# Shaping a nanobody against an iron-molybdenum cofactor biosynthesis protein

Target sequence: MRIGIPVMDKNGYESIIGQHFGRVPYFAIVDMEKKDISFIDNTSEHFGGMGKPPELLRSNDVEIMLCSALGPKAIQLFESYGIEIFVGASGTVRNTMEQWKNGNLREATDANACKEHRH

Starting nanobody sequence: QVQLVESGGGLVQAGGSLRLSCAASGYTSSILKMGWYRQAPGKERELVAGIFIEVGVPYYADSVKGRFTISRDNAKNTVYLQMNSLKPEDTAVYYCAARLKSNLAVLYWGQGTQVTVSS

Folding the sequences together gives this model.
Amino acid sequence: MRIGIPVMDKNGYESIIGQHFGRVPYFAIVDMEKKDISFIDNTSEHFGGMGKPPELLRSNDVEIMLCSALGPKAIQLFESYGIEIFVGASGTVRNTMEQWKNGNLREATDANACKEHRH
Amino acid sequence: QVQLVESGGGLVQAGGSLRLSCAASGYTSSILKMGWYRQAPGKERELVAGIFIEVGVPYYADSVKGRFTISRDNAKNTVYLQMNSLKPEDTAVYYCAARLKSNLAVLYWGQGTQVTVSS
């Protein structure tokens, strides 16, 4: 399982999370099976927020994104690529991983699962 | 394809406890997460709790934190919902759901089990 986190620097688990997934210079990739961390450049429009960050994350086998906040349209876009979204993250990658492991982040993509029309 | 079978629903007095089970069968090796949703009459289906199967990380709706505990038994492909300190507002049909790694855009649903909490 691979987890994507929008970050402002490449400082391992001490990397600072960014507030807007489309404006961050990097994504941290946490591989839960290999127990390692790596980084990819945000090549979508040089932090301009254009392009499709969900496609970039899916091409790196990211299944989950942890972030501070995400708007409804962005949640739906990530969901359409099969990426689960958790919101409410703060601080470093380490802080964010601890929040997620302890159930302190809110899953945003399950809001769409309340609509039975998709059977 | 995955099939989900819920059990353990019933009638319980307020303040009581109940344990739900959901057994998965079929293509279970690709399950990313399993969880519980509930739907009260006249309301939309809402998240109760979920768990990421590979890593055992749980998450909860705010309304059930501290009262409900989700757990897994990977050898049996089963998840459990321990519901303590039950309230009349917990009355609903409880549905098991799963998301597969092979199709991240779709939730698979069980048939549901009735939970009724009387005052």

The target is a dinitrogenase iron-molybdenum cofactor biosynthesis protein from Euryarchaeota, and the binder is a 119-residue nanobody. Numbering runs sequentially along each chain and follows no antibody scheme. Every structure here is modeled, and every verdict on binding is a prediction drawn from that modeling, not a measurement.

The site combines two kinds of surface. Target M1, M32, I64, F86 and W100 form a hydrophobic patch, which the starting nanobody covers with F52, V55, V57 and Y59 of its CDR2 loop. Beside it lie the acidic target residues E84 and E107. Binder K33, in CDR1, forms salt bridges with both, and R99, in CDR3, also pairs with E84. The nanobody's framework rests against a helix at target A113.

## CDR2 and the hydrophobic patch

The first variant makes two CDR2 replacements, E54Q and Y59M, and is a poorer predicted binder than the starting design. Glutamine removes a negative charge near target E33, which should ease repulsion, but methionine gives up the ring that packs against target F86 and E107. Losing that ring may outweigh any relief. The model cannot place this variant reliably, so its new contacts are unknown.

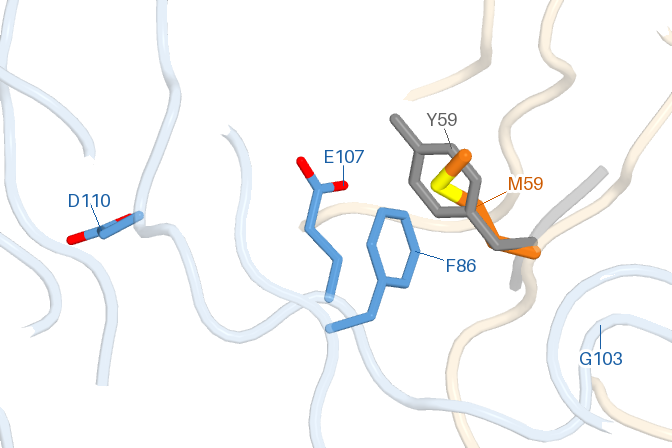
Y59M beside target F86, G103, E107 and D110, with the old side chain gray, the new one orange and target residues blue. Only one of the repeated predictions is pictured each time, with dashes for its possible hydrogen bonds; the text goes by what most predictions agree on, which may be fewer bonds.

With F52V in CDR2 and K101F in CDR3, the nanobody is less likely to bind than the start, by the model. Binder F52 lies against target M1, I64, F86 and W100, while binder K101 only grazes target E63. No dependable pose emerges, but valine may be too short to cover the patch.

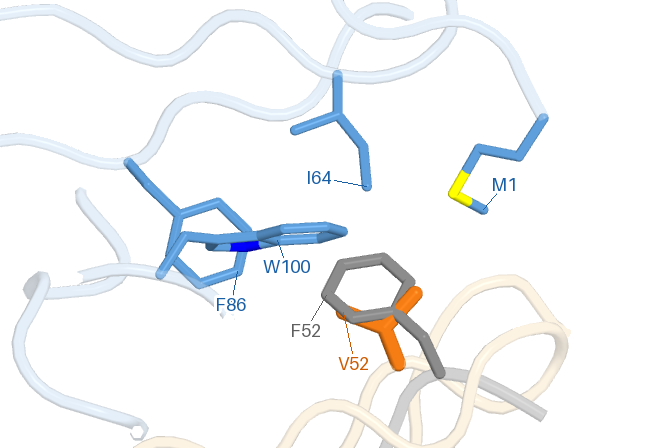
F52V among target M1, I64, F86 and W100.

Combining K33Y, F52W and Y59M also gives a poorer predicted binder. Tyrosine cannot make the salt bridges of binder K33, tryptophan asks for more room on the hydrophobic patch, and methionine again removes the ring beside target F86. Any of these could matter, and the pose is too uncertain to separate them.

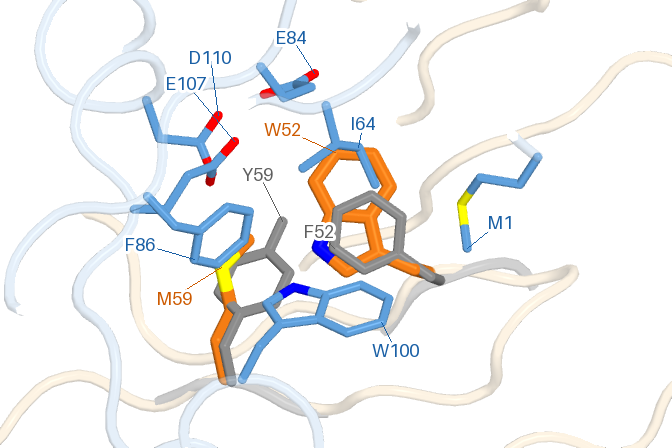
F52W and Y59M, overlaid on the starting pose, near target M1, I64, F86, W100 and E107.

## The acidic surface and its neighbors

K33Y together with R99N lowers the modeled likelihood of binding. Both original side chains offer a positive charge to target E84, and both replacements are neutral. The model finds no convincing arrangement, plausibly because that acid has lost its partners.

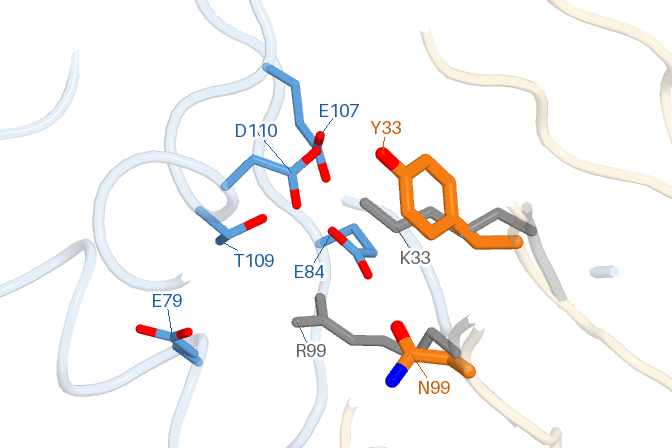
K33Y and R99N, overlaid on the starting pose, near target E79, E84 and E107.

The next variant, V55D with R99E, is a poorer predicted binder than the start. Binder V55 packs against target M1 and M32, where an aspartate would be costly to shield from water. Glutamate at 99 would turn the attraction to target E84 into repulsion. Both explanations rest on the old contacts, since the new placement is unreliable.

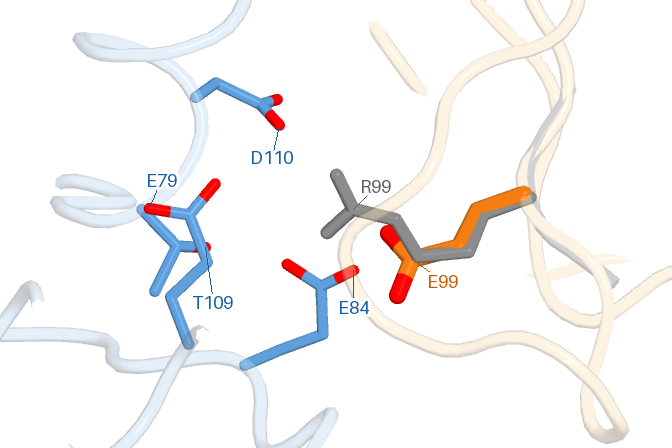
R99E, overlaid on the starting pose, near target E79, E84, T109 and D110.

Three CDR2 replacements, E54Y, V55I and P58S, leave the nanobody less likely to bind, by the model. They remove the charge near target E33, add bulk beside target M1 and M32, and replace a proline that brushes target W100, K101 and G103. Proline restrains the backbone, so serine may loosen the loop, though there is no trustworthy pose to confirm it.

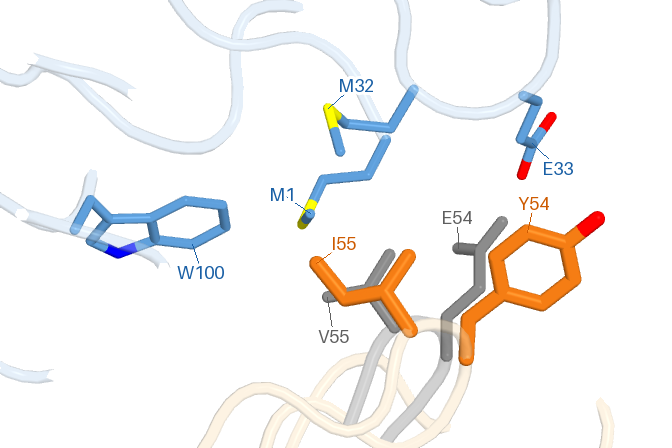
V55I and E54Y beside target M1, M32, E33 and W100.

Pairing K33W with the CDR3 replacement L107D yields a poorer predicted binder, again without a settled pose. Binder L107 makes only glancing contact with target A113. The more obvious cost is at 33, where a bulky neutral ring replaces the charge linking target E84 and E107.

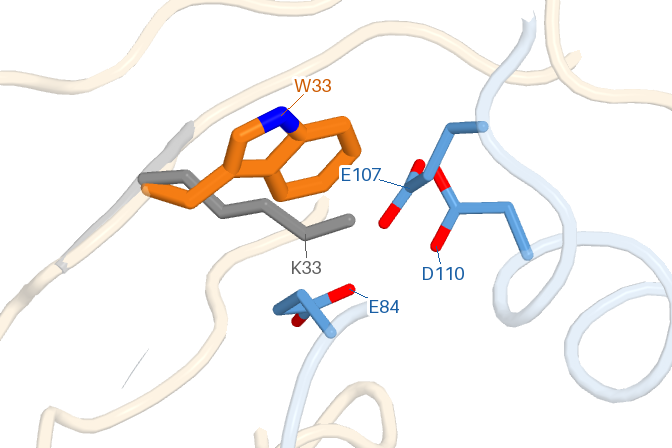
K33W, overlaid on the starting pose, near target E84, E107 and D110.

Y59R and L104E together make binding less likely in the model. Arginine could in principle pair with target E107, but it sacrifices the aromatic packing on target F86. In CDR3, glutamate replaces a leucine resting on target G82 and brings negative charge toward an acidic region. Where either new side chain settles is unresolved.

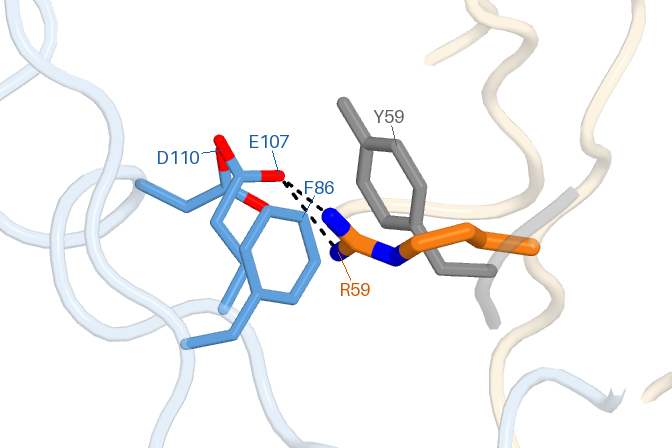
Y59R beside target F86, E107 and D110.

The variant carrying K33D and V57T is a poorer predicted binder, so the start remains the best design so far. Aspartate reverses the charge facing target E84 and E107, and threonine adds a hydroxyl where valine packs against target W100 and K101. Repulsion is a reasonable suspect, although the model offers no firm geometry.

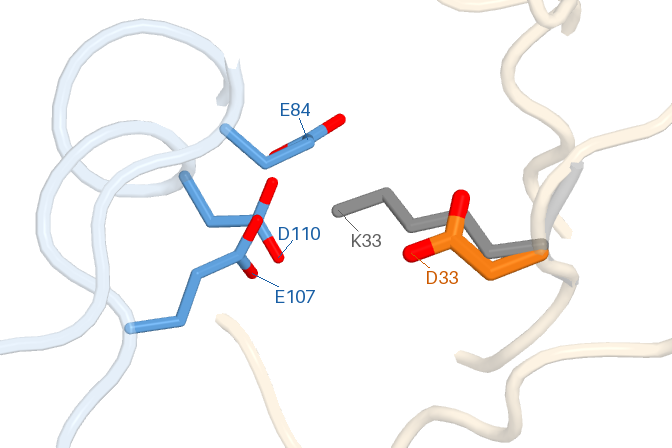
K33D, overlaid on the starting pose, near target E84, E107 and D110.

## Around target M1, E63 and I64

F52I with L107E produces a much better predicted binder. Binder I52 keeps the contacts with target M1, I64 and F86 but leaves W100, while binder E107 makes no lasting contact. The pose shifts: binder L32 now packs against target E84, and binder E54 lies against target M1 and hydrogen-bonds to its backbone. In exchange, binder Y37, K65 and L104 lose their contacts with target A113, G103 and G82, respectively.

Isoleucine may let CDR2 seat more comfortably while still spanning the patch, but neither replacement is tested alone. Both are carried forward in the best design so far.

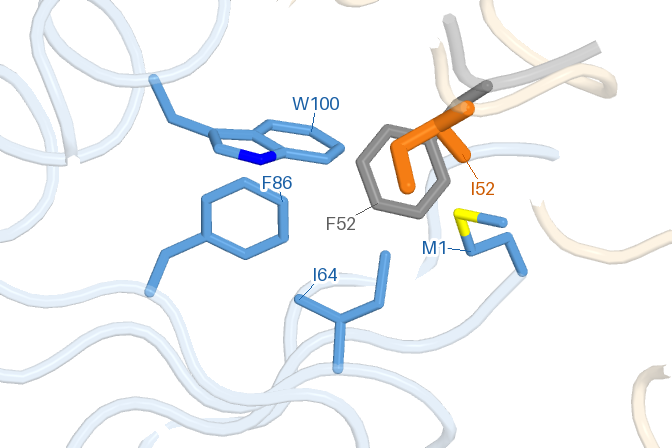
F52I among target M1, I64, F86 and W100.

Adding L32F, R99K and L104R makes the nanobody more likely to bind, by the model. In CDR1, F32 keeps the contact with target E84 and extends to M1 and I64. Binder K99 retains the salt bridge to target E84, though not the one arginine makes to E79 in the shifted pose.

Where L104 has no stable partner, binder R104 forms a salt bridge with target E63, packs against G82 and hydrogen-bonds to that glycine's backbone. Elsewhere, binder V55 gains contact with target M32, and binder K33 loses packing against E84 while keeping its salt bridges. Wider hydrophobic coverage and the new charge pair probably both help, and all three replacements stay.

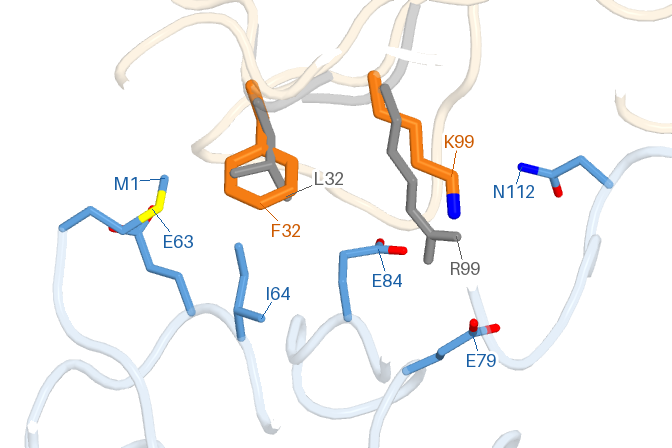
L32F and R99K near target M1, E63, I64, E79 and E84.

Against this design, I52V with V55L is a poorer predicted binder and is dropped. Binder V52 still touches target M1 and I64 but no longer reaches F86, while L55 meets the same target residues as valine: M1, M32 and W100. Binder E54 loses its hydrogen bond to target M1, though it also escapes the nearby charge of E63. As with F52V, valine appears too short at 52.

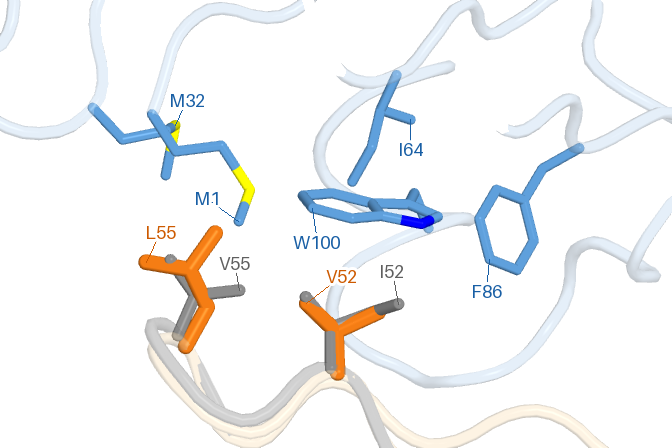
I52V and V55L among target M1, M32, I64, F86 and W100.

Y59A and R104F reduce the modeled likelihood of binding and are not kept. Alanine stays against target E107 but loses F86. Phenylalanine packs along target E79, G82, I83 and E84, yet forfeits arginine's salt bridge and hydrogen bond. Binder I52 also trades target I64 for W100, and V55 loses target M32. The result suggests that touching more residues is not enough, especially when a nonpolar ring lies among acids.

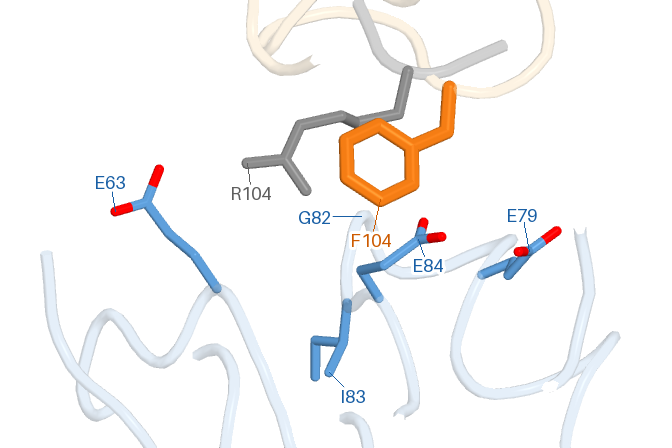
R104F beside target E63, E79, G82, I83 and E84.

## The loop facing target W100

A variant with F32I, K33G and V55P is a far poorer predicted binder than the best design so far. It removes the ring on target M1, I64 and E84, erases the salt bridges from binder position 33, and puts proline where valine meets target M1, M32 and W100. Glycine and proline may also reshape their loops, and the model cannot position the nanobody with confidence.

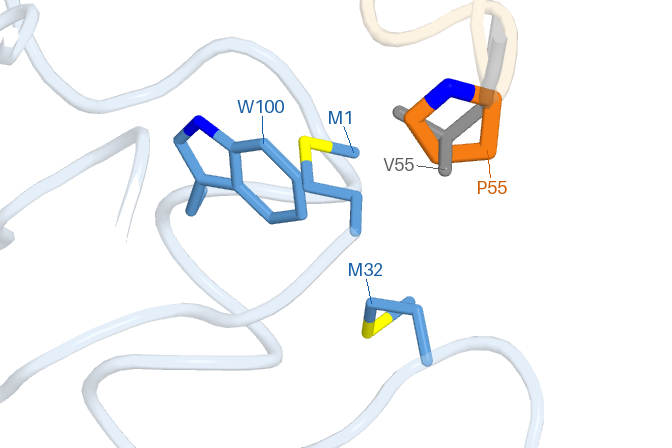
V55P beside target M1, M32 and W100.

With E54P, P58G and Y59E, binding becomes much less likely, by the model, and no reliable pose is found. Proline replaces the residue that hydrogen-bonds to target M1, glycine frees a restrained stretch of backbone, and glutamate swaps the ring on target F86 for a negative charge near target E107. Both the shape and the chemistry of CDR2 may suffer.

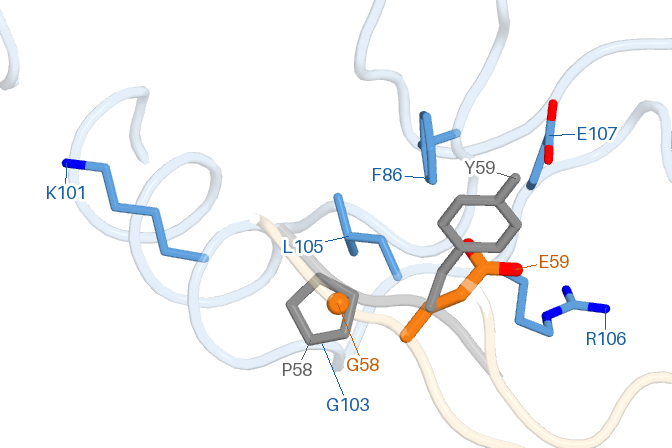
Y59E and P58G near target F86, K101, G103 and E107.

V57A, combined with the reversion E107L, gives a better predicted binder, and both replacements are kept. Binder A57 holds on to target W100 while releasing K101. The restored binder L107 packs against target A113, where glutamate has no steady contact. Binder R104 now also sits near the like charge of target R58. The added nonpolar contact may explain the gain, but a better fit of alanine cannot be excluded.

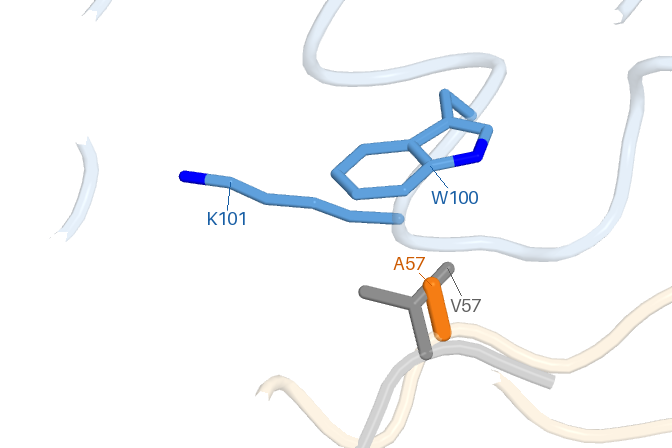
V57A beside target W100 and K101.

## The interface as a whole

This variant is the best overall and a much better predicted binder than the start, with a confidently modeled interface. It carries L32F, F52I, V57A, R99K and L104R.

Final nanobody sequence: QVQLVESGGGLVQAGGSLRLSCAASGYTSSIFKMGWYRQAPGKERELVAGIIIEVGAPYYADSVKGRFTISRDNAKNTVYLQMNSLKPEDTAVYYCAAKLKSNRAVLYWGQGTQVTVSS

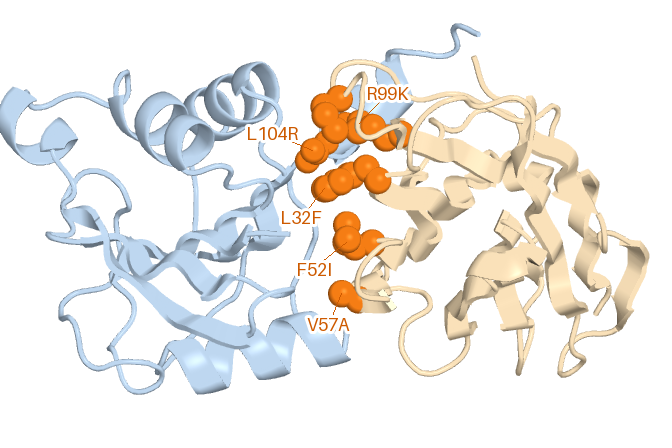
The final complex, with the target pale blue, the binder pale orange and side chains that differ from the start as orange spheres.

Because replacements always come in groups, the preferences at single positions are inferences. On the hydrophobic patch, the predictions favor nonpolar binder side chains of well-matched size: phenylalanine at 32 and isoleucine at 52 over target M1 and I64, valine at 55 and alanine at 57 against W100, and tyrosine at 59 on F86. Binder L107 joins framework Y37 and W109 around target A113.

Facing the acids, the predictions favor positive charge. Binder K33 pairs with target E84 and E107, binder K99 with target E84, and binder K101 and R104 with target E63.

The predictions disfavor variants that neutralize or reverse the charge at binder positions 33 and 99, shorten 52 to valine, remove the ring at 59, or introduce proline or glycine into the contacting stretches of CDR1 and CDR2.